The surface covered by the nanobody in this design run is a largely helical face of the regulatory protein RecX from Pasteurellaceae, where aromatic and aliphatic side chains lie among charged and polar ones. Everything said here about structures and binding comes from computed predictions, and none of it has been measured.

The target sequence, which may be one domain of the protein, is: MSGKNWQSDRRFTENYLHYRSQKGYGLNRIKQELFQLKGISSEIVEDVLAEMDIDWFEIAHSVLRKKFPHYAQEQDFKMKQKIWRYMLSHGFQSEEFADLVGSGENEFY

The starting nanobody is: QVQLQESGGGLVQPGGSLRLSCAASGDTSSIYLVGWYRQAPGHQRELVAVKPDDGGAVYTESVKGRFTISRDNARKMVYLQMNSLKPEDTAVYYCNAMTRPSDGSYLQTDRYWGQGTQVTVSS

This is the structural model for those sequences.
Amino acid sequence: MSGKNWQSDRRFTENYLHYRSQKGYGLNRIKQELFQLKGISSEIVEDVLAEMDIDWFEIAHSVLRKKFPHYAQEQDFKMKQKIWRYMLSHGFQSEEFADLVGSGENEFY
Amino acid sequence: QVQLQESGGGLVQPGGSLRLSCAASGDTSSIYLVGWYRQAPGHQRELVAVKPDDGGAVYTESVKGRFTISRDNARKMVYLQMNSLKPEDTAVYYCNAMTRPSDGSYLQTDRYWGQGTQVTVSS
């Protein structure tokens, strides 16, 4: 009863992770979507993810280059906050992009 | 908000086909995920198919290869083409949409449901 069609849920999760990550969404967002869609737990997502080869740092970097092509030279605090908000809301963790964008959420203090 | 209205359900023989339609109205430009769910008597509502606005569709295993979700943004329609129907596909089918704020944030999402349309596959 519990875990019914768990093989189907794992295959759905694998396909969803693949397609959404390729579209530039980070793991936190994808977990939220999977839970809302089918009630798939974070534990199941992590188990499926362990069988996959997704480079979240490369995905975050690619999103930055595409959406904010001048991110490395950005000096305006409001624009940096916009970049941070965008990346976090798309499911990326701060360690995946903070060094690329700088300040705001940085650990300098 | 968003209002959803399904149509196209009915009685069909095994092996037959139906095309469900879902008309969306209201603030449809904010929709980022559309999907179809179904609920048979005595069962929990289950996801059938989901289609993000910027990605490929993903299907539950039992309908893969038989059902196709699609979206027509110009007509504000979501479709579910159901082929090779089986008695176990008998259920009330619900259209679902999830929306995002215009600023691109996904932290605040709302879900909207249609009233459902009955599909009956009788042997």

Residues are numbered sequentially along each chain, not by an antibody scheme. Every mutation is made in the binder, on the best design so far, called the template. The first template is the starting nanobody, which cannot be placed on the target with confidence.

What happens when L33G removes a leucine side chain from CDR1? The design ranks lower. Its position is uncertain both before and after, so contacts cannot explain the result, although glycine generally offers less packing surface and loosens a loop.

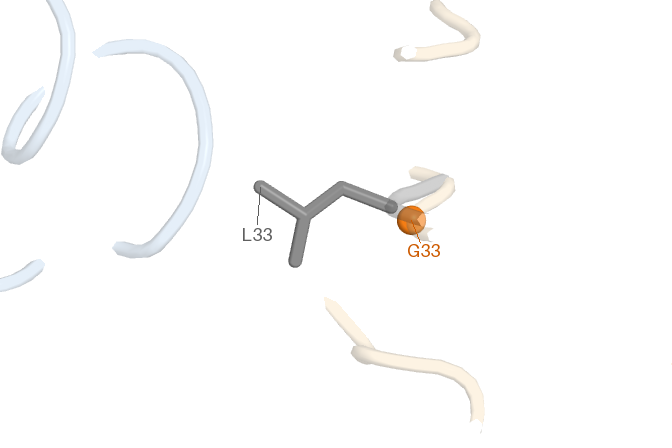
L33G is shown with the old binder laid onto the new pose and no target residue near enough to draw; close-ups colour the old side chain gray, the new one orange and target residues blue. Only one of the repeated predictions is pictured each time, with dashes for its possible hydrogen bonds; the text goes by what most predictions agree on, which may be fewer bonds.

How does L33Q, which puts a polar amide at the same position, compare? Predicted affinity falls, and there is still no reliable pose. As both replacements give up leucine's hydrocarbon branch, a tentative inference is that this position prefers a nonpolar side chain.

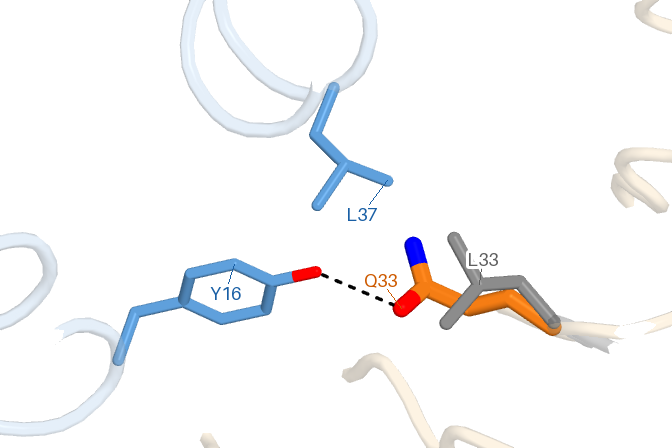
L33Q is shown with the target's Tyr16 and Leu37.

What does M98L do in CDR3? It ranks lower than the template. Leucine is hydrophobic like methionine, but branched and shorter in reach. With neither design confidently placed, the contacts cannot say whether that difference is responsible.

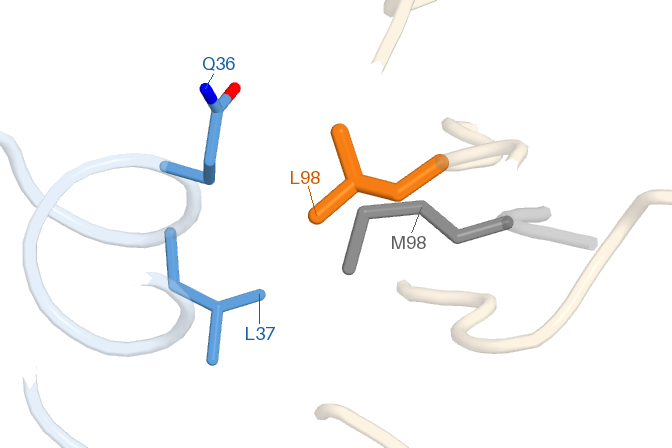
M98L is shown with the target's Gln36 and Leu37.

Further along CDR3, what comes of exchanging leucine for an aromatic ring with L107F? Predicted affinity rises, and L107F enters the template. The binder now takes a readable pose, yet Phe107 makes no consistent contact with the target. The ring may help by shaping its own loop, but the contacts do not show this.

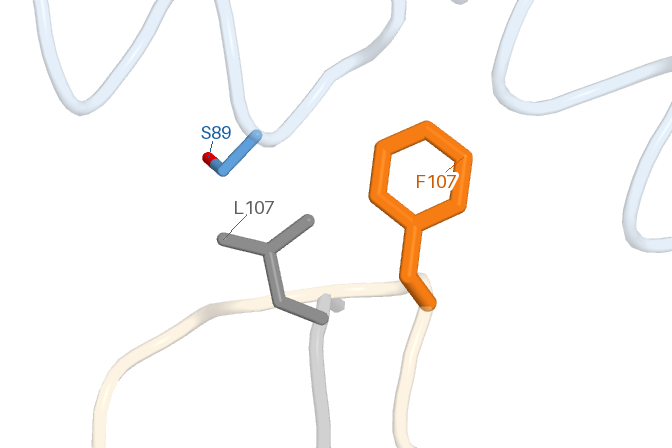
L107F is shown with the target's Ser89.

How does the binder respond to Y32V in CDR1? The variant ranks lower. The binder's Tyr32 lies against the target's Arg29 and Glu33, whereas with valine the pose becomes uncertain again. A tyrosine ring can rest along long charged side chains, and valine is probably too short to do the same.

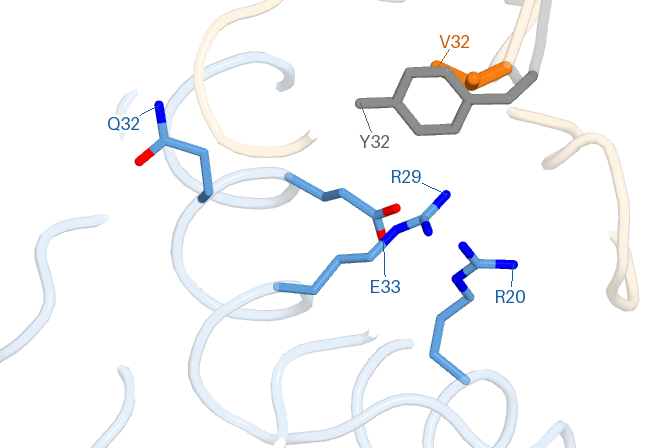
Y32V is shown with the target's Arg20, Arg29, Gln32 and Glu33.

What about Y106L, which replaces a tyrosine in CDR3? Predicted affinity is about the same, and the template stays as it is. The binder's Tyr106 touches the target's Asn28, Arg29, Gln32, Ser89 and Gly91, while leucine keeps only Ser89. The ring's additional contacts seem to contribute little, a reminder that touching a broad area is not the same as depending on it.

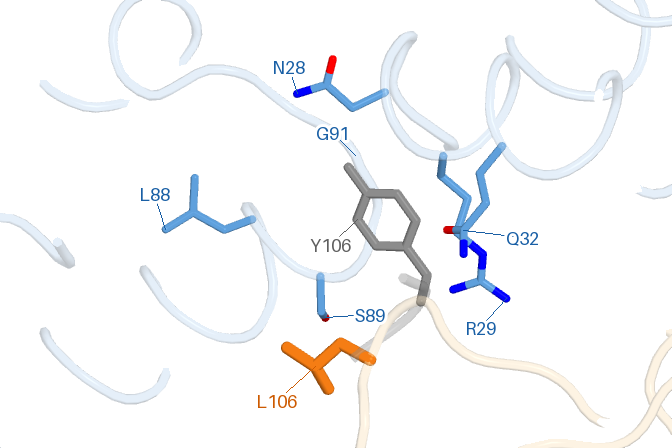
Y106L is shown with the target's Asn28, Arg29, Gln32, Ser89 and Gly91.

In CDR2, what follows when V58F enlarges a small hydrophobic side chain? Predicted affinity is far higher, and V58F joins L107F in the template. Valine and phenylalanine both meet the target's Phe12, Tyr16 and Tyr19, so the likely gain is a fuller fit of a flat ring against this aromatic cluster. Elsewhere, backbone hydrogen bonds appear between the binder's Asp54 and the target's Lys23, and between the binder's Phe107 and the target's Gln32. The binder's Glu61 stops packing against the target's Arg11.

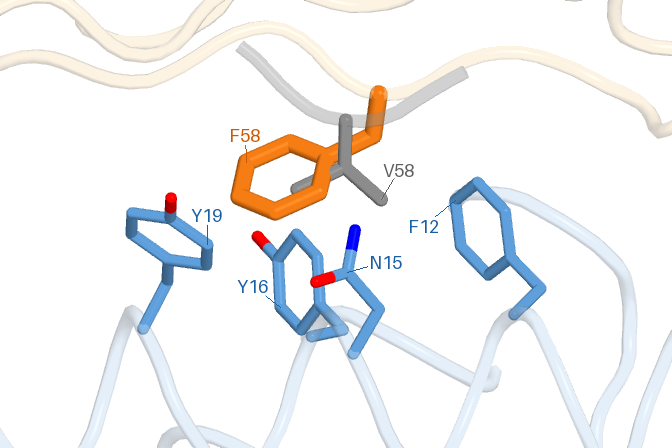
V58F is shown with the target's Phe12, Asn15, Tyr16 and Tyr19.

What is the effect of trimming the CDR3 methionine to a methyl group with M98A? Predicted affinity falls sharply. The binder's Met98 rests on the target's Gln36 and Leu37, and alanine keeps no lasting contact. A salt bridge from the binder's Glu61 to the target's Arg11 also disappears. Together with M98L, this suggests that methionine's long, flexible chain fits here in a way that shorter side chains do not.

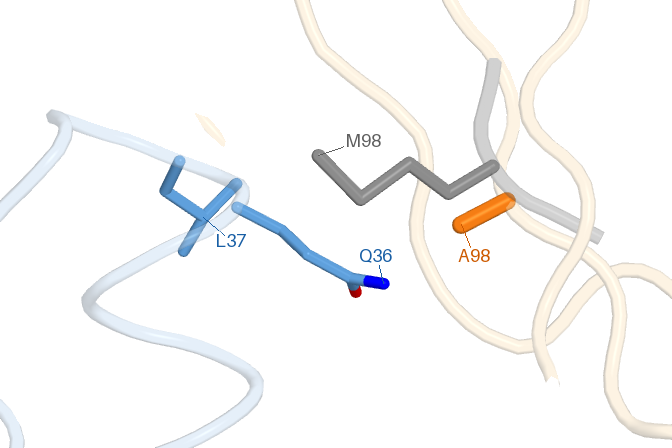
M98A is shown with the target's Gln36 and Leu37.

How does an aliphatic side chain fare at position 58, with F58L? It ranks lower. Leucine still reaches the target's Phe12, Tyr16 and Tyr19 and adds Asn15, while the binder's Asp54 switches a hydrogen bond from the target's Tyr25 to Tyr19. The same aromatic partners remain, so the loss plausibly lies in how well leucine fits against their rings.

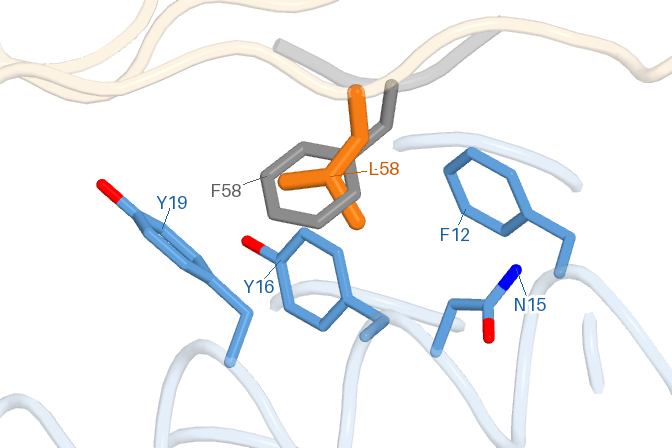
F58L is shown with the target's Phe12, Asn15, Tyr16 and Tyr19.

Back in CDR1, what happens when L33I moves the side chain's branch closer to the backbone? The design ranks higher, and L33I is carried forward with V58F and L107F. Leucine only grazes the target's Tyr16 and Leu37, whereas isoleucine settles against the target's Glu33 and Leu37. The two side chains are isomers, so shape is the likely reason. The gain comes even though the backbone hydrogen bond between the binder's Phe107 and the target's Gln32 is lost.

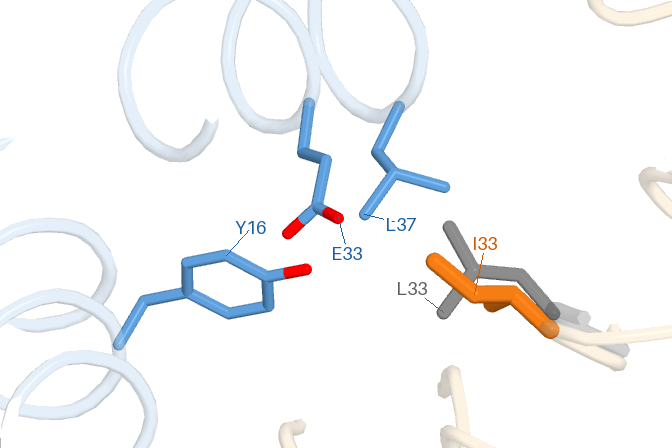
L33I is shown with the target's Tyr16, Glu33 and Leu37.

What does a positive charge do at position 107, through F107R? Predicted affinity is much lower. Phenylalanine has no stable contact with the target and arginine merely brushes the target's Gln32, so direct contacts do not account for the drop. Since leucine also ranks below phenylalanine here, an indirect role for the ring remains plausible.

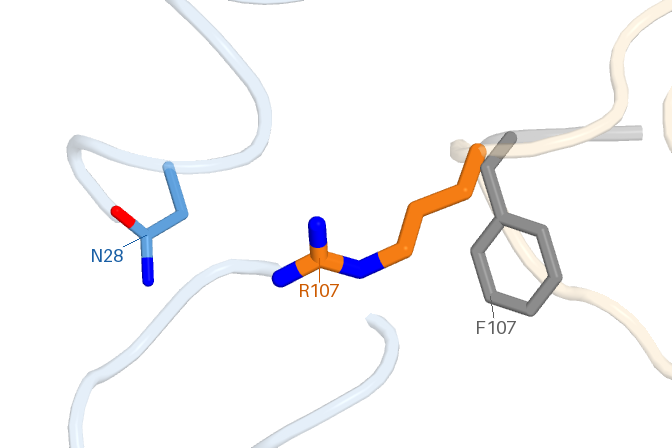
F107R is shown with the target's Asn28.

And what of I33K, which places a lysine near the target's Glu33? This variant ranks far lower. Isoleucine's packing on the target's Glu33 and Leu37 gives way to a pose that cannot be trusted. Opposite charges might suggest a salt bridge, but the position appears to need a compact nonpolar surface more.

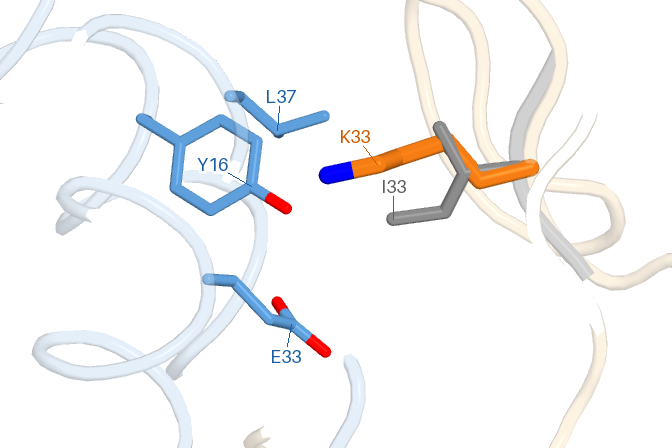
I33K is shown laid onto the earlier design's pose, with the target's Tyr16, Glu33 and Leu37.

How does F58L behave now that the template carries Ile33? Predicted affinity falls steeply. In this template Phe58 covers the target's Phe12, Asn15, Tyr16 and Tyr19, and leucine no longer reaches Tyr19. The binder's Val50 gains contact with the target's Phe12, evidently without making up the loss. The same mutation can thus cost different amounts on different templates.

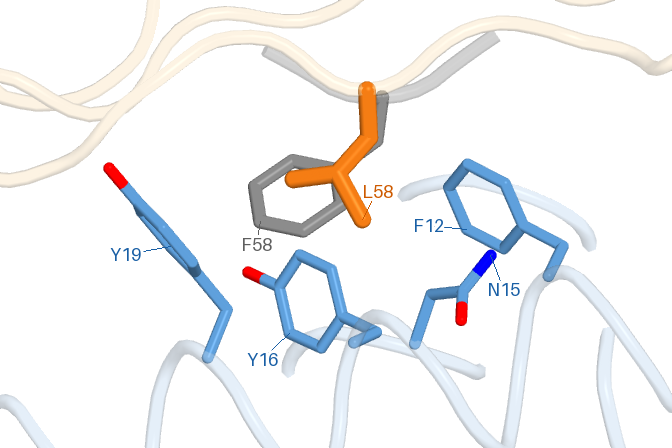
F58L is shown on the Ile33 template with the target's Phe12, Asn15, Tyr16 and Tyr19.

What if F58Y keeps the ring and adds a hydroxyl? The design ranks lower. Tyrosine holds on to the target's Phe12, Tyr16 and Tyr19 but loses Asn15. The target's Arg20 gains a salt bridge with the binder's Asp53 and packing with its Asp54. The hydroxyl has no hydrogen bond to the target to offset its bulk and polarity, and may nudge the ring out of its preferred position.

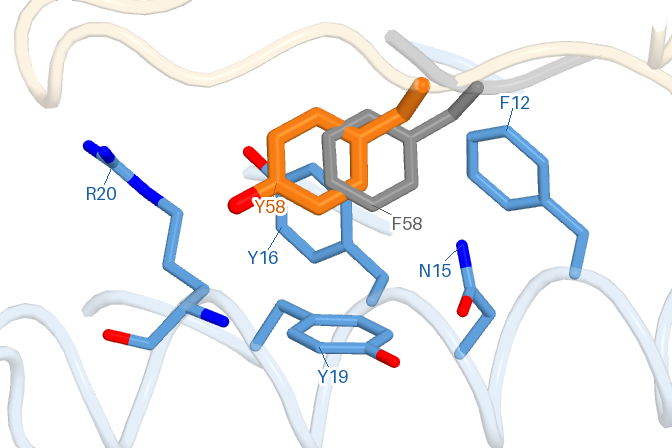
F58Y is shown with the target's Phe12, Asn15, Tyr16, Tyr19 and Arg20.

Nearby in CDR2, what results from P52Q? Predicted affinity drops a long way. The binder's Pro52 packs against the target's Arg20; glutamine keeps that contact and also packs against and hydrogen-bonds to the target's Tyr16. The binder's Asp53 gains salt bridges to the target's Arg20 and Arg29, and its Asp54 gains a hydrogen bond to the target's Tyr19. These additions do not explain the fall. Proline restricts the backbone, so it may be holding CDR2 in a useful shape.

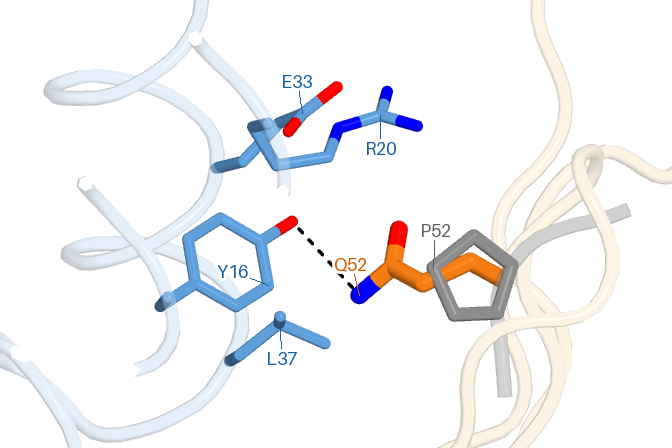
P52Q is shown with the target's Tyr16, Arg20, Glu33 and Leu37.

Where does F58S, with its small polar side chain, leave the design? It ranks far below the template. Serine touches only the target's Phe12, giving up Asn15, Tyr16 and Tyr19, while the binder's Val50 again picks up contact with Phe12. Much of the aromatic cluster is probably left without a partner.

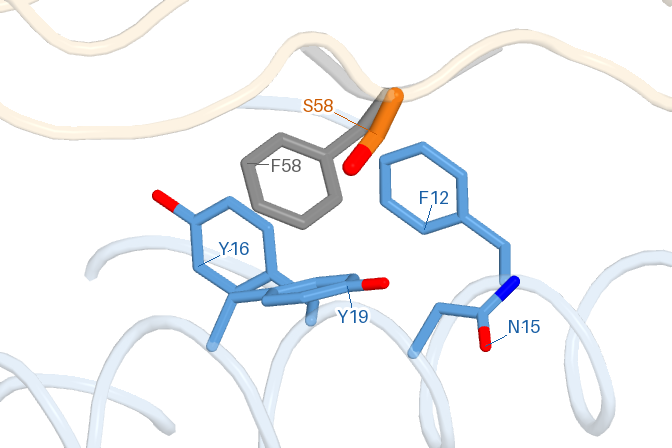
F58S is shown with the target's Phe12, Asn15, Tyr16 and Tyr19.

What changes when Y32F takes the hydroxyl off the CDR1 tyrosine? Predicted affinity is lower. In this template the binder's Tyr32 lightly touches the target's Arg20, Arg29, Glu33 and Gln36, and phenylalanine keeps only the faint contacts with Arg29 and Glu33. The hydroxyl may suit these polar surroundings, though such slight contacts make that a cautious inference.

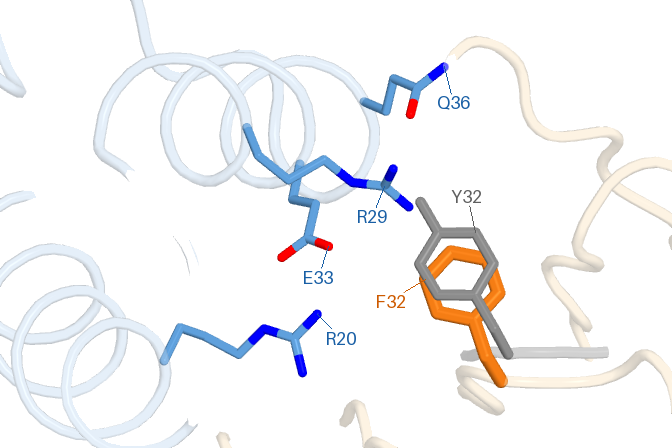
Y32F is shown with the target's Arg20, Arg29, Glu33 and Gln36.

How does serine compare with isoleucine in CDR1, in I33S? The design ranks much lower. Isoleucine sits against the target's Glu33 and Leu37, while serine hardly reaches Leu37. This agrees with the glycine, glutamine and lysine variants, all of which point to a need for nonpolar bulk here.

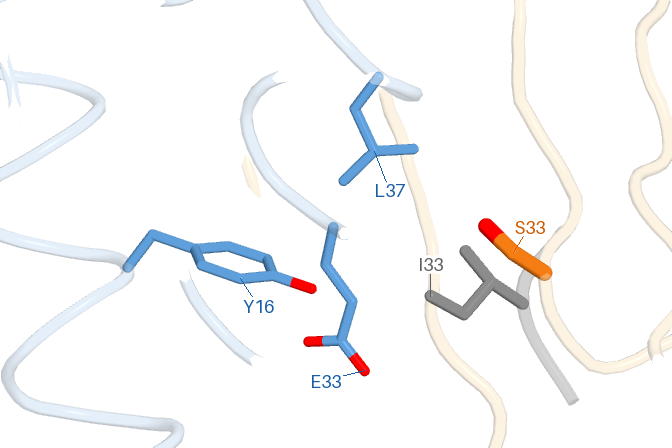
I33S is shown with the target's Tyr16, Glu33 and Leu37.

The best design overall is L33I+V58F+L107F. It ranks far higher than the starting nanobody, and its interface is predicted with moderate confidence.

Its sequence is: QVQLQESGGGLVQPGGSLRLSCAASGDTSSIYIVGWYRQAPGHQRELVAVKPDDGGAFYTESVKGRFTISRDNARKMVYLQMNSLKPEDTAVYYCNAMTRPSDGSYFQTDRYWGQGTQVTVSS

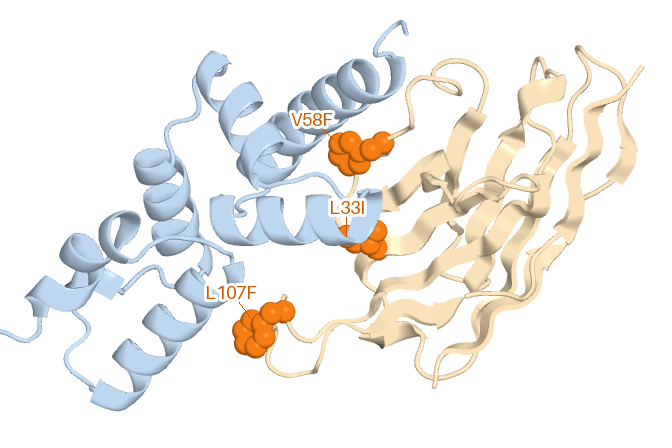
The whole final complex is shown with the target in pale blue, the binder in pale orange and the side chains changed by L33I+V58F+L107F as orange spheres.

The predictions favor a binder that covers two nonpolar patches on RecX with well-fitted side chains. The target's Phe12, Tyr16 and Tyr19 are best met by phenylalanine at binder position 58. The target's Leu37, with Glu33 and Gln36, is best met by isoleucine at binder position 33 and methionine at 98. The predictions also favor keeping the binder's Pro52 against the target's Arg20, Tyr32 beside the target's charged residues, and Phe107 despite its lack of steady contact. Binder position 106 tolerates leucine as well as tyrosine.

Around these patches, the modelled complex has polar links that no trial tests directly. The binder's Asp54 meets the target's Arg20, Lys23 and Tyr25, its Glu61 pairs with the target's Arg11, and its Thr109 and Arg111 hydrogen-bond to the target's Gln36.

The predictions disfavor small, polar or charged side chains at binder position 33, shorter ones at 98, arginine at 107, and smaller or hydroxyl-bearing ones at 58. They also argue against giving up Pro52 for extra hydrogen bonds and salt bridges, since on this surface predicted affinity seems to follow shape and fit more closely than added polar contacts.